Mutations in a nanobody modelled against a bacterial anti-sigma factor antagonist

Target, the anti-sigma factor antagonist: MDTQIRTEQGIDIITLHGHLDTRSSPAVQAAVLPRVTAKGKMILDLREVSYMSSAGLRVLLSLYRHTSNQQGALVLVGVSEEIRDTMEITGFWNFFTACASMDEALRILGSESA

Starting nanobody, numbered sequentially along the chain: QVQLVESGGGLVQAGGSLRLSCAASGYTDSISLMGWFRQAPGKEREGVAAMFMSDGSPLYADSVKGRFTISRDKGKNTVYLQMDSLKPEDTATYYCAAYTFDAAGELLFHWGQGTQVTVSS

This is the structural model for those sequences.
């Protein structure tokens, strides 16, 4: 699991590559949660995540919780169909804002929050 | 091993309020989240609200933010969903859910029997 972090126009972009599982989740969580700031905007780019376990789902839920508590915004990019199905079965899919492309995510977060 | 009992559903006019409750029993010490899902006939199941049991932090679906409030009894595994400003679109069966992550990190989830909420115009 590789984690890359960059900032574009005040938006933190976190790109994950590989498996988000029991082994990788602690390090991913430790890298991303401190980036949540008051009214902060974050993109989690999952286009290169081929597998997510329950431990990975816990990381996504923690990130969503922290972002919501800080009045921020979180967008997921490129969630695979398999991962989406897992999130739908557990009932968590519709809590997240998700889109297929980075351009759409930047457009969503680039507009003023209503 | 976790048992969930919902109550509080009913028929209400648009603009009205209902309060749902869900009590968990059994092996409840490992519950990480409790929450509510709903499903209307012919529609997909959707999450409504959930709460992290460690610190009480809530999650809300966009469709209910500002109208619904999830809360809990201190020291008990009972959660409530206060539903205000109800709309006909909120008509659904509401299910309580409990989520546990075991020592190996595996997710186990449990559903209640459901309670009907009907909002008439």
């Amino acid at each position: 699991m590789d984690t890359q972090i960059r900032t574009e126009q005040g938006i933190d972009i976190i790109t994950l590559h590989g498996h988000l599982d029991t082994r990788s989740s602690p390090a991913v969580q430790a890298a991303v949660l401190p980036r949540v700031t008051a009214k902060g905007k974050m993109i989690l780019d999952l286009r290169e995540v081929s597998y997510m376990s329950s431990a990975g789902l816990r990381v996504l839920l923690s990130l969503y919780r922290h972002t919501s508590n800080q009045q921020g915004a979180l967008v997921l990019v490129g969630v695979s169909e398999e991962i989406r199905d897992t999130m739908e079965i557990t009932g968590f899919w519709n809590f997240f804002t998700a889109c297929a492309s980075m351009d759409e995510a930047l457009r969503i977060l680039g507009s003023e929050s209503a | 091993q976790v048992q969930l009992v919902e109550s509080g559903g009913g028929l209400v006019q648009a603009g009205g309020s209902l309060r749902l409750s869900c009590a968990a029993s059994g092996y409840t010490d490992s519950i990480s989240l409790m929450g509510w899902f709903r499903q209307a006939p012919g529609k997909e199941r959707e999450g409504v609200a959930a709460m992290f049991m460690s610190d009480g932090s809530p999650l809300y679906a966009d469709s209910v933010k500002g109208r619904f409030t999830i809360s809990r009894d201190k020291g008990k595994n009972t959660v409530y969903l206060q539903m205000d400003s109800l709309k006909p679109e909120d008509t659904a069966t509401y299910y309580c859910a409990a989520y546990t992550f075991d020592a190996a990190g595996e997710l186990l989830f449990h559903w209640g029997q459901g309670t009907q909420v009907t909002v008439s115009s």

All structures and binding outcomes here were computed, and none came from experiment.

1. D55Y, in CDR2, made predicted binding much weaker than that of the starting design. Asp55 had formed a salt bridge with the target's Arg65, whereas the mutant could not be placed reliably. A neutral, bulky tyrosine probably made a poor partner for this positive charge.

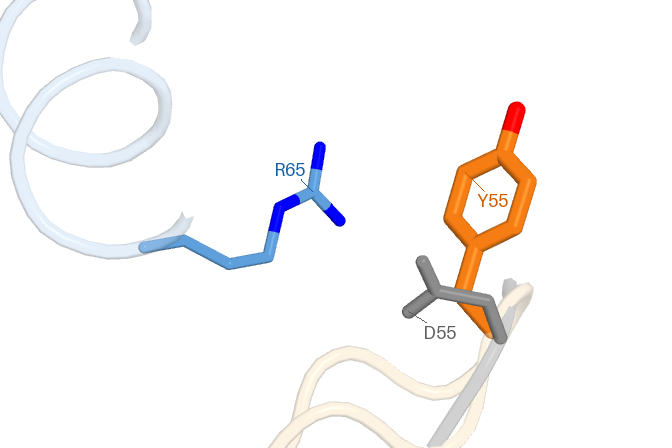
D55Y near target Arg65, with the mutant laid onto the earlier pose, the old side chain gray, the new one orange and target residues blue. Each close-up shows one of several predicted models, with close polar atoms joined by dashes; a bond that most other predictions lack is treated as absent in the text.

2. With S57P in CDR2 and G105F in CDR3, computed binding went down. Pro57 lay against target Ser68 and Asn69 but lacked serine's hydrogen bond to Asn69. Phe105 contacted target Ala55 and Arg58, where glycine had only skimmed the surface. Both mutations restrict the backbone, and either could have been responsible.

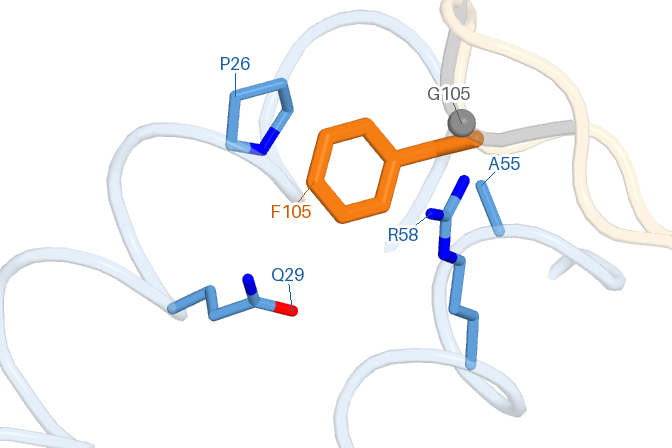
G105F with target Pro26, Gln29, Ala55 and Arg58, the old binder laid onto the new pose.

3. L107G, in CDR3, reduced predicted binding. Leu107 had rested against target Thr90 and made a backbone hydrogen bond to target Ser54, but glycine only grazed Ser54. The binder's Tyr99 also lost its hydrogen bond to Thr90, suggesting that leucine helped support the surrounding contacts.

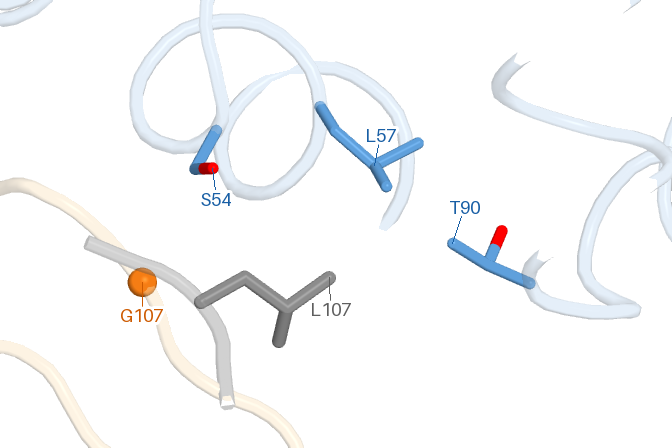
L107G with target Ser54, Leu57 and Thr90.

4. The L107H mutant, at the same CDR3 position, ranked lower than the starting design. Histidine hydrogen-bonded to the backbone of target Ser54 and touched Thr86, but gave up leucine's contact with Thr90. A flat, polar ring may have fitted this site less well than leucine.

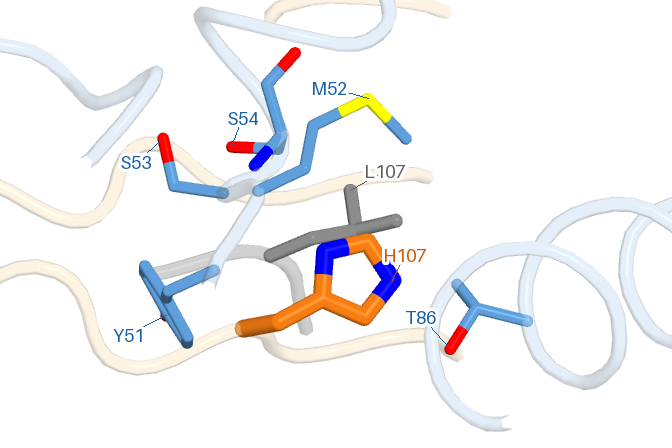
L107H with target Tyr51, Met52, Ser53, Ser54 and Thr86, the old binder laid onto the new pose.

5. The modelled interface deteriorated with F52Y in CDR2 and F101H in CDR3. Tyr52 kept target Arg65 and hydrogen-bonded to the Ser62 backbone, but lost phenylalanine's contact with Leu61. His101 hydrogen-bonded to target Arg58 but no longer lay against Ser54. The new polar bonds apparently did not make up for the lost packing.

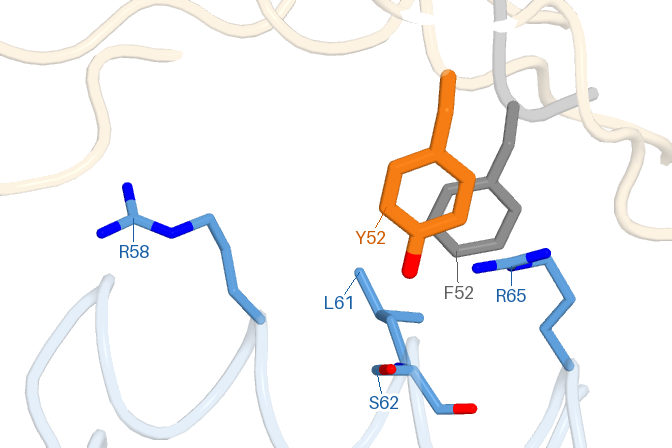
F52Y with target Arg58, Leu61, Ser62 and Arg65.

6. D102L, in CDR3, improved predicted binding, and this mutant became the best design so far. Aspartate had been marginally in contact with target Arg58, and leucine was similarly marginal at Ser54. The benefit was probably indirect, through a resettled loop: the binder's Phe101 now reached target Leu57, and its Gly105 made a backbone hydrogen bond to target Thr22.

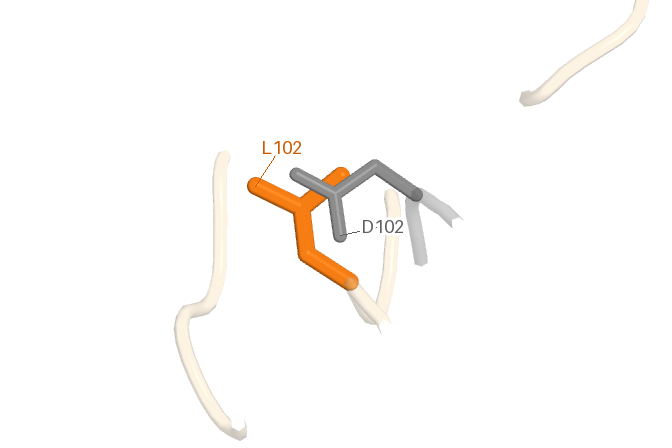
D102L, with no target residue close enough to be drawn.

7. Adding F101Y and G105Q, both in CDR3, sent computed binding down sharply. Phe101 had covered target Ser54, Leu57 and Arg58, whereas tyrosine merely brushed Thr22. Gln105 kept none of glycine's backbone hydrogen bonds to target Thr22 and Ser54. The loop seemed to have pulled away, although the effects of the two mutations could not be separated.

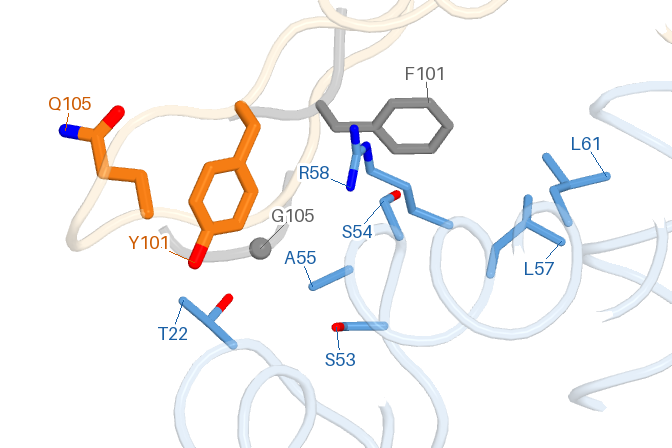
F101Y and G105Q with target residues including Thr22, Ser54, Leu57 and Arg58.

8. Predicted binding was weaker with L33T in CDR1 and A104Y in CDR3. The smaller, more polar Thr33 lost leucine's contact with target Phe92. Tyr104 lay against target Thr22, which alanine had hardly reached, and made a backbone hydrogen bond to it. Losing hydrophobic contact at Phe92 may have outweighed that gain.

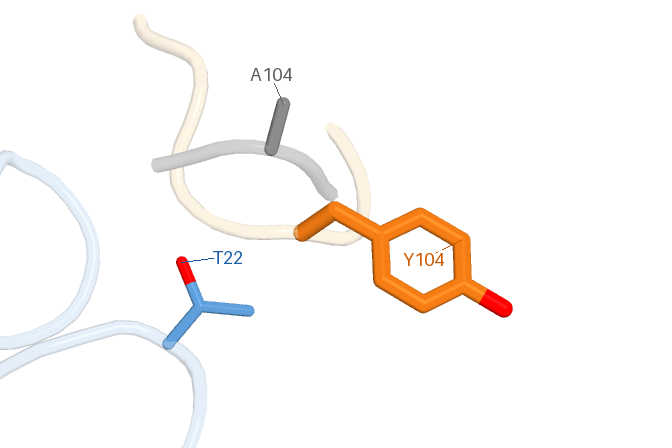
A104Y with target Thr22.

9. The CDR3 pair Y99F and E106G ranked lower than the best design so far. Phe99 stayed against target Phe92 but, lacking the hydroxyl, lost the hydrogen bond to the Thr90 backbone and the packing there. Gly106 retained glutamate's backbone bond to target Ser54, although the binder's Gly105 lost some of its own bonds. The missing hydroxyl or a looser loop could explain the result.

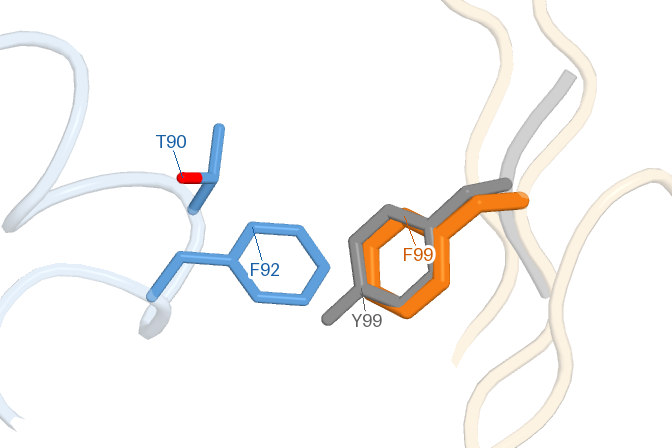
Y99F with target Thr90 and Phe92.

10. S32G, in CDR1, left predicted binding essentially unchanged and was not kept. Serine had only grazed target Arg58, and glycine made no consistent contact. Gains around CDR3 came with losses around CDR2, and the serine side chain itself appeared to contribute little.

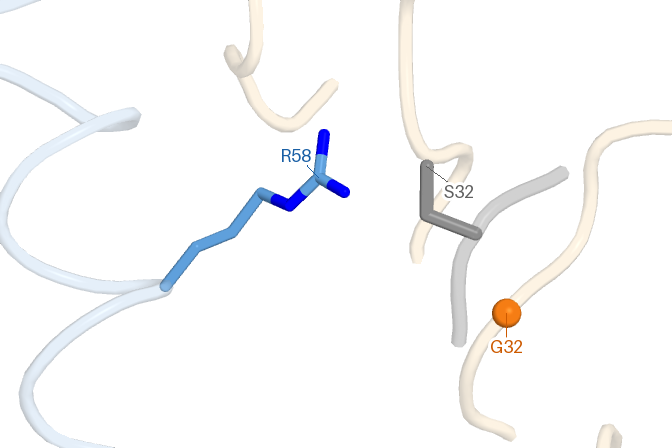
S32G with target Arg58.

11. Computed binding stayed about level with L33I, in CDR1, so Leu33 was retained. Isoleucine met target Phe92 as leucine had, with some reshuffling of contacts elsewhere. The aromatic ring seemed to accept either aliphatic side chain of this size.

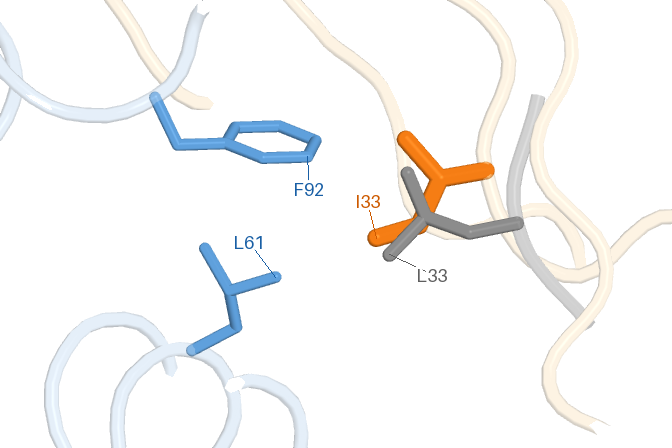
L33I with target Leu61 and Phe92.

12. F52N in CDR2, together with Y99V in CDR3, greatly reduced predicted binding. Phe52 had lain against target Leu61 and Arg65, while Tyr99 had engaged Thr90 and Phe92. No dependable complex was obtained, plausibly because both smaller side chains left gaps where aromatic rings had been.

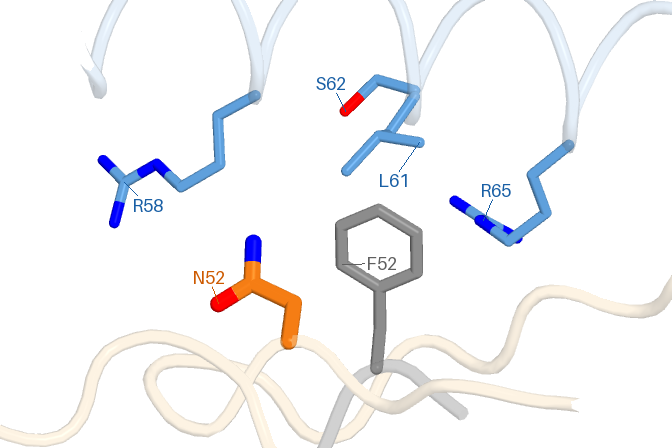
F52N with target Arg58, Leu61, Ser62 and Arg65.

13. The mutant carrying Y99R and G105E, both in CDR3, ranked far lower, and its position on the target was uncertain. It put a positive charge where tyrosine had met target Thr90 and Phe92, and a negative one where glycine's backbone had bonded to Thr22 and Ser54. These uncharged sites may have accommodated the charges poorly.

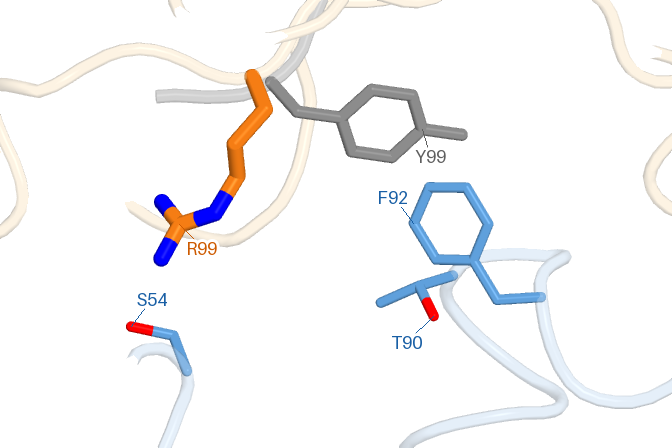
Y99R with target Ser54, Thr90 and Phe92, the mutant laid onto the earlier pose.

14. With S32R in CDR1 and L59A in CDR2, the modelled interface deteriorated severely and no clear binding mode emerged. Arginine may have been repelled by target Arg58, which Ser32 had bordered. Alanine was probably too short to replace leucine against target Leu61, Tyr64 and Arg65. Neither effect was isolated.

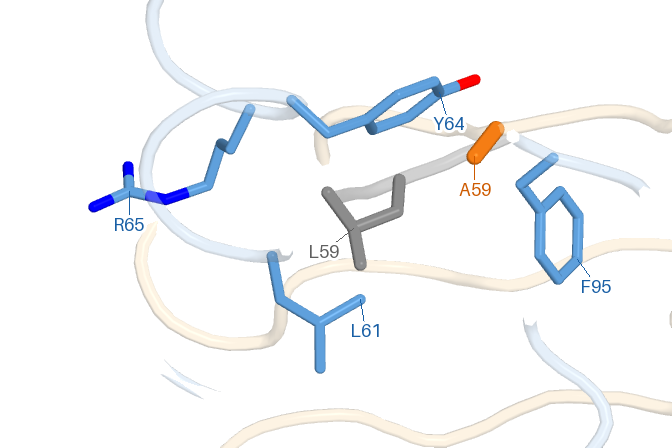
L59A with target Leu61, Tyr64, Arg65 and Phe95.

15. Predicted binding was much weaker with F52I in CDR2 and L107M in CDR3. Phe52 had contacted target Leu61 and Arg65, and Leu107 had contacted Thr90, but the mutant gave no trustworthy placement. Both replacements were hydrophobic, which suggested that shape also mattered at one or both positions.

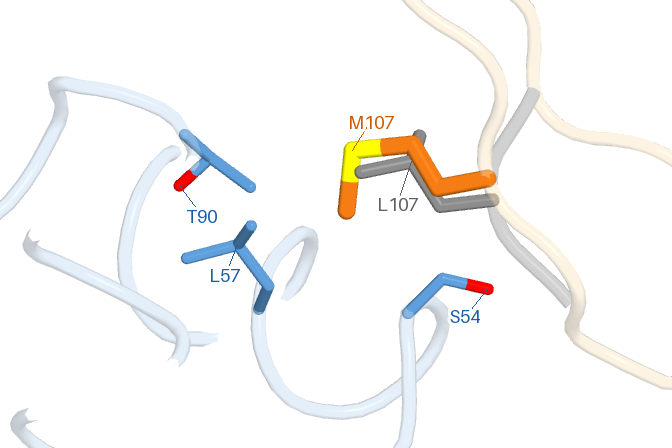
L107M with target Ser54, Leu57 and Thr90.

16. Computed binding went up with L59V, in CDR2, which joined D102L in the best design so far. Valine kept target Tyr64 and Arg65 and exchanged Leu61 for Phe95. In the binder's framework, Glu46 gained contact with target Asn94 and Lys65 hydrogen-bonded to target Ser68, although Leu107 in CDR3 eased off target Thr90. The shorter side chain may have let the framework settle closer.

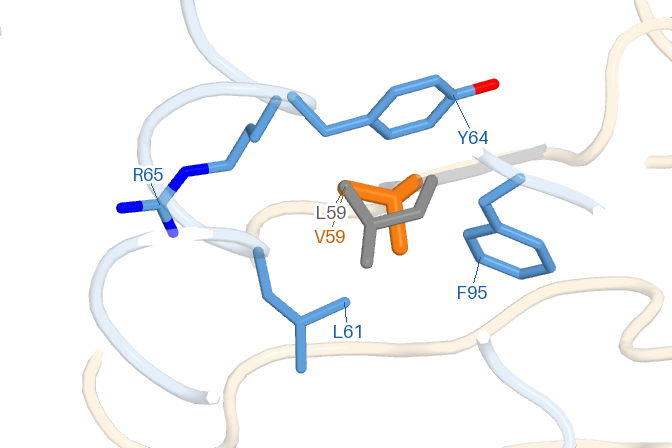
L59V with target Leu61, Tyr64, Arg65 and Phe95.

17. L107I and F109Q, both in CDR3, strongly reduced predicted binding. Ile107 sat more firmly against target Ser54 and Thr90 than leucine had. Gln109 kept target Thr90 but lost phenylalanine's contact with Ile89. Uncovering that hydrophobic residue was a possible cause, as was the different branching of isoleucine.

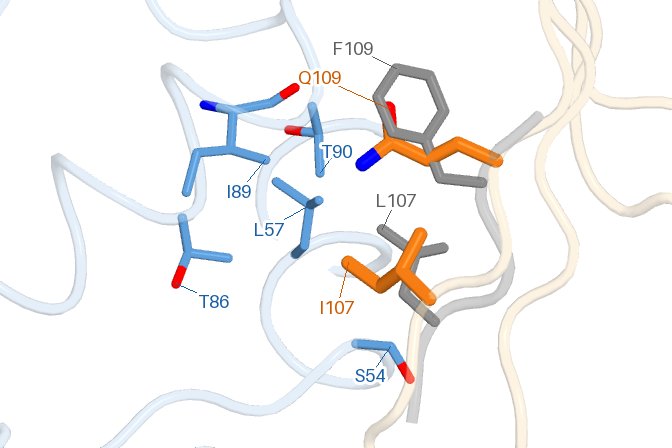
L107I and F109Q with target Ser54, Leu57, Thr86, Ile89 and Thr90.

18. The modelled interface improved with S32N in CDR1 and A104T in CDR3, and both were carried forward. Asn32 settled against target Arg58, which serine had scarcely reached, while Thr104 remained as peripheral to target Thr22 as alanine had been. A longer, neutral polar side chain may have suited the arginine, but neither mutation was tested alone.

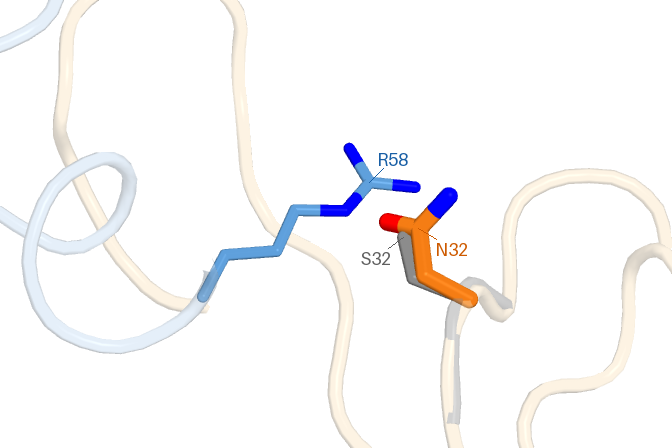
S32N with target Arg58.

19. L107F, in CDR3, ranked far lower than the best design so far. Leucine had contacted target Ser54, and phenylalanine extended this to Leu57, Thr86 and Thr90, while the binder's Phe101 lost target Leu57. The larger ring may have crowded Phe101, but the contacts did not fully explain so large a drop.

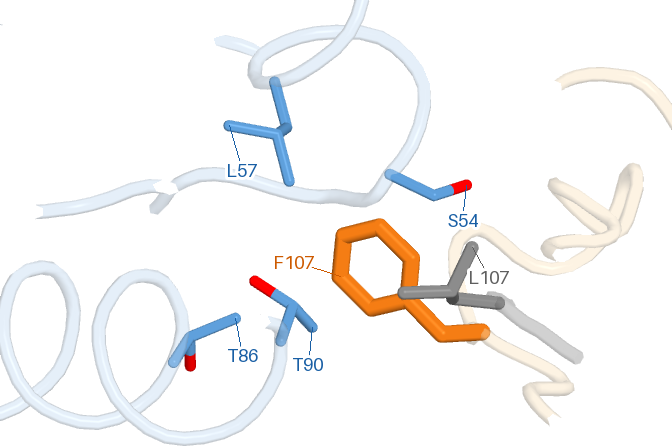
L107F with target Ser54, Leu57, Thr86 and Thr90.

The best design overall was mutant 18, carrying S32N, L59V, D102L and A104T. It ranked far higher than the starting design, and its interface was predicted with confidence.

Final nanobody: QVQLVESGGGLVQAGGSLRLSCAASGYTDSINLMGWFRQAPGKEREGVAAMFMSDGSPVYADSVKGRFTISRDKGKNTVYLQMDSLKPEDTATYYCAAYTFLATGELLFHWGQGTQVTVSS

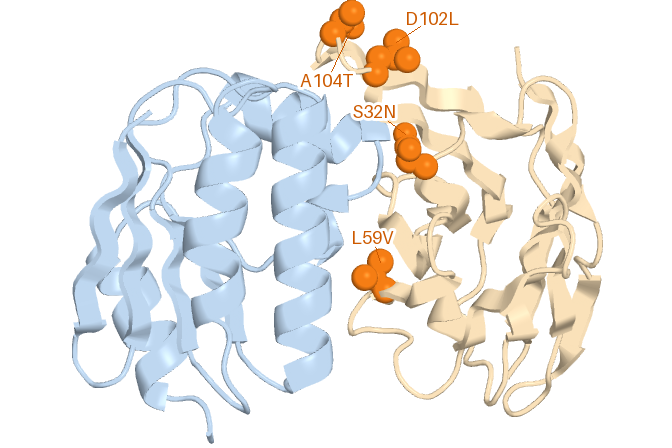
The final complex, with the target pale blue, the binder pale orange and the side chains that differ from the start as orange spheres.

On the target's helical patch of Ile89, Thr90 and Phe92, the predictions favored hydrophobic cover from the binder: leucine or isoleucine at 33, phenylalanine at 109, and tyrosine at 99, whose hydroxyl could bond to the Thr90 backbone. Along target Ser54 to Arg65, they favored binder Phe101 and Phe52. The compact Val59 suited target Tyr64 and Phe95, and neutral Asn32 fitted beside target Arg58. The binder's framework added hydrogen bonds to target Ile89, Gly91, Asn94 and Tyr64.

Target Thr22 and Ser54 were held largely by the CDR3 backbone, and the predictions favored glycine at binder position 105, with leucine at 102 and 107. Every mutant that replaced Leu107 ranked lower, even when it made more contact there.

The predictions argued against tyrosine in place of binder Asp55, although the aspartate's salt bridge was not among the final contacts. Less certainly, because these mutations came in pairs, they argued against replacing the binder's aromatic residues at 52, 99, 101 and 109, shrinking its side chains too far at 33 or 59, or introducing charges at 32, 99 or 105.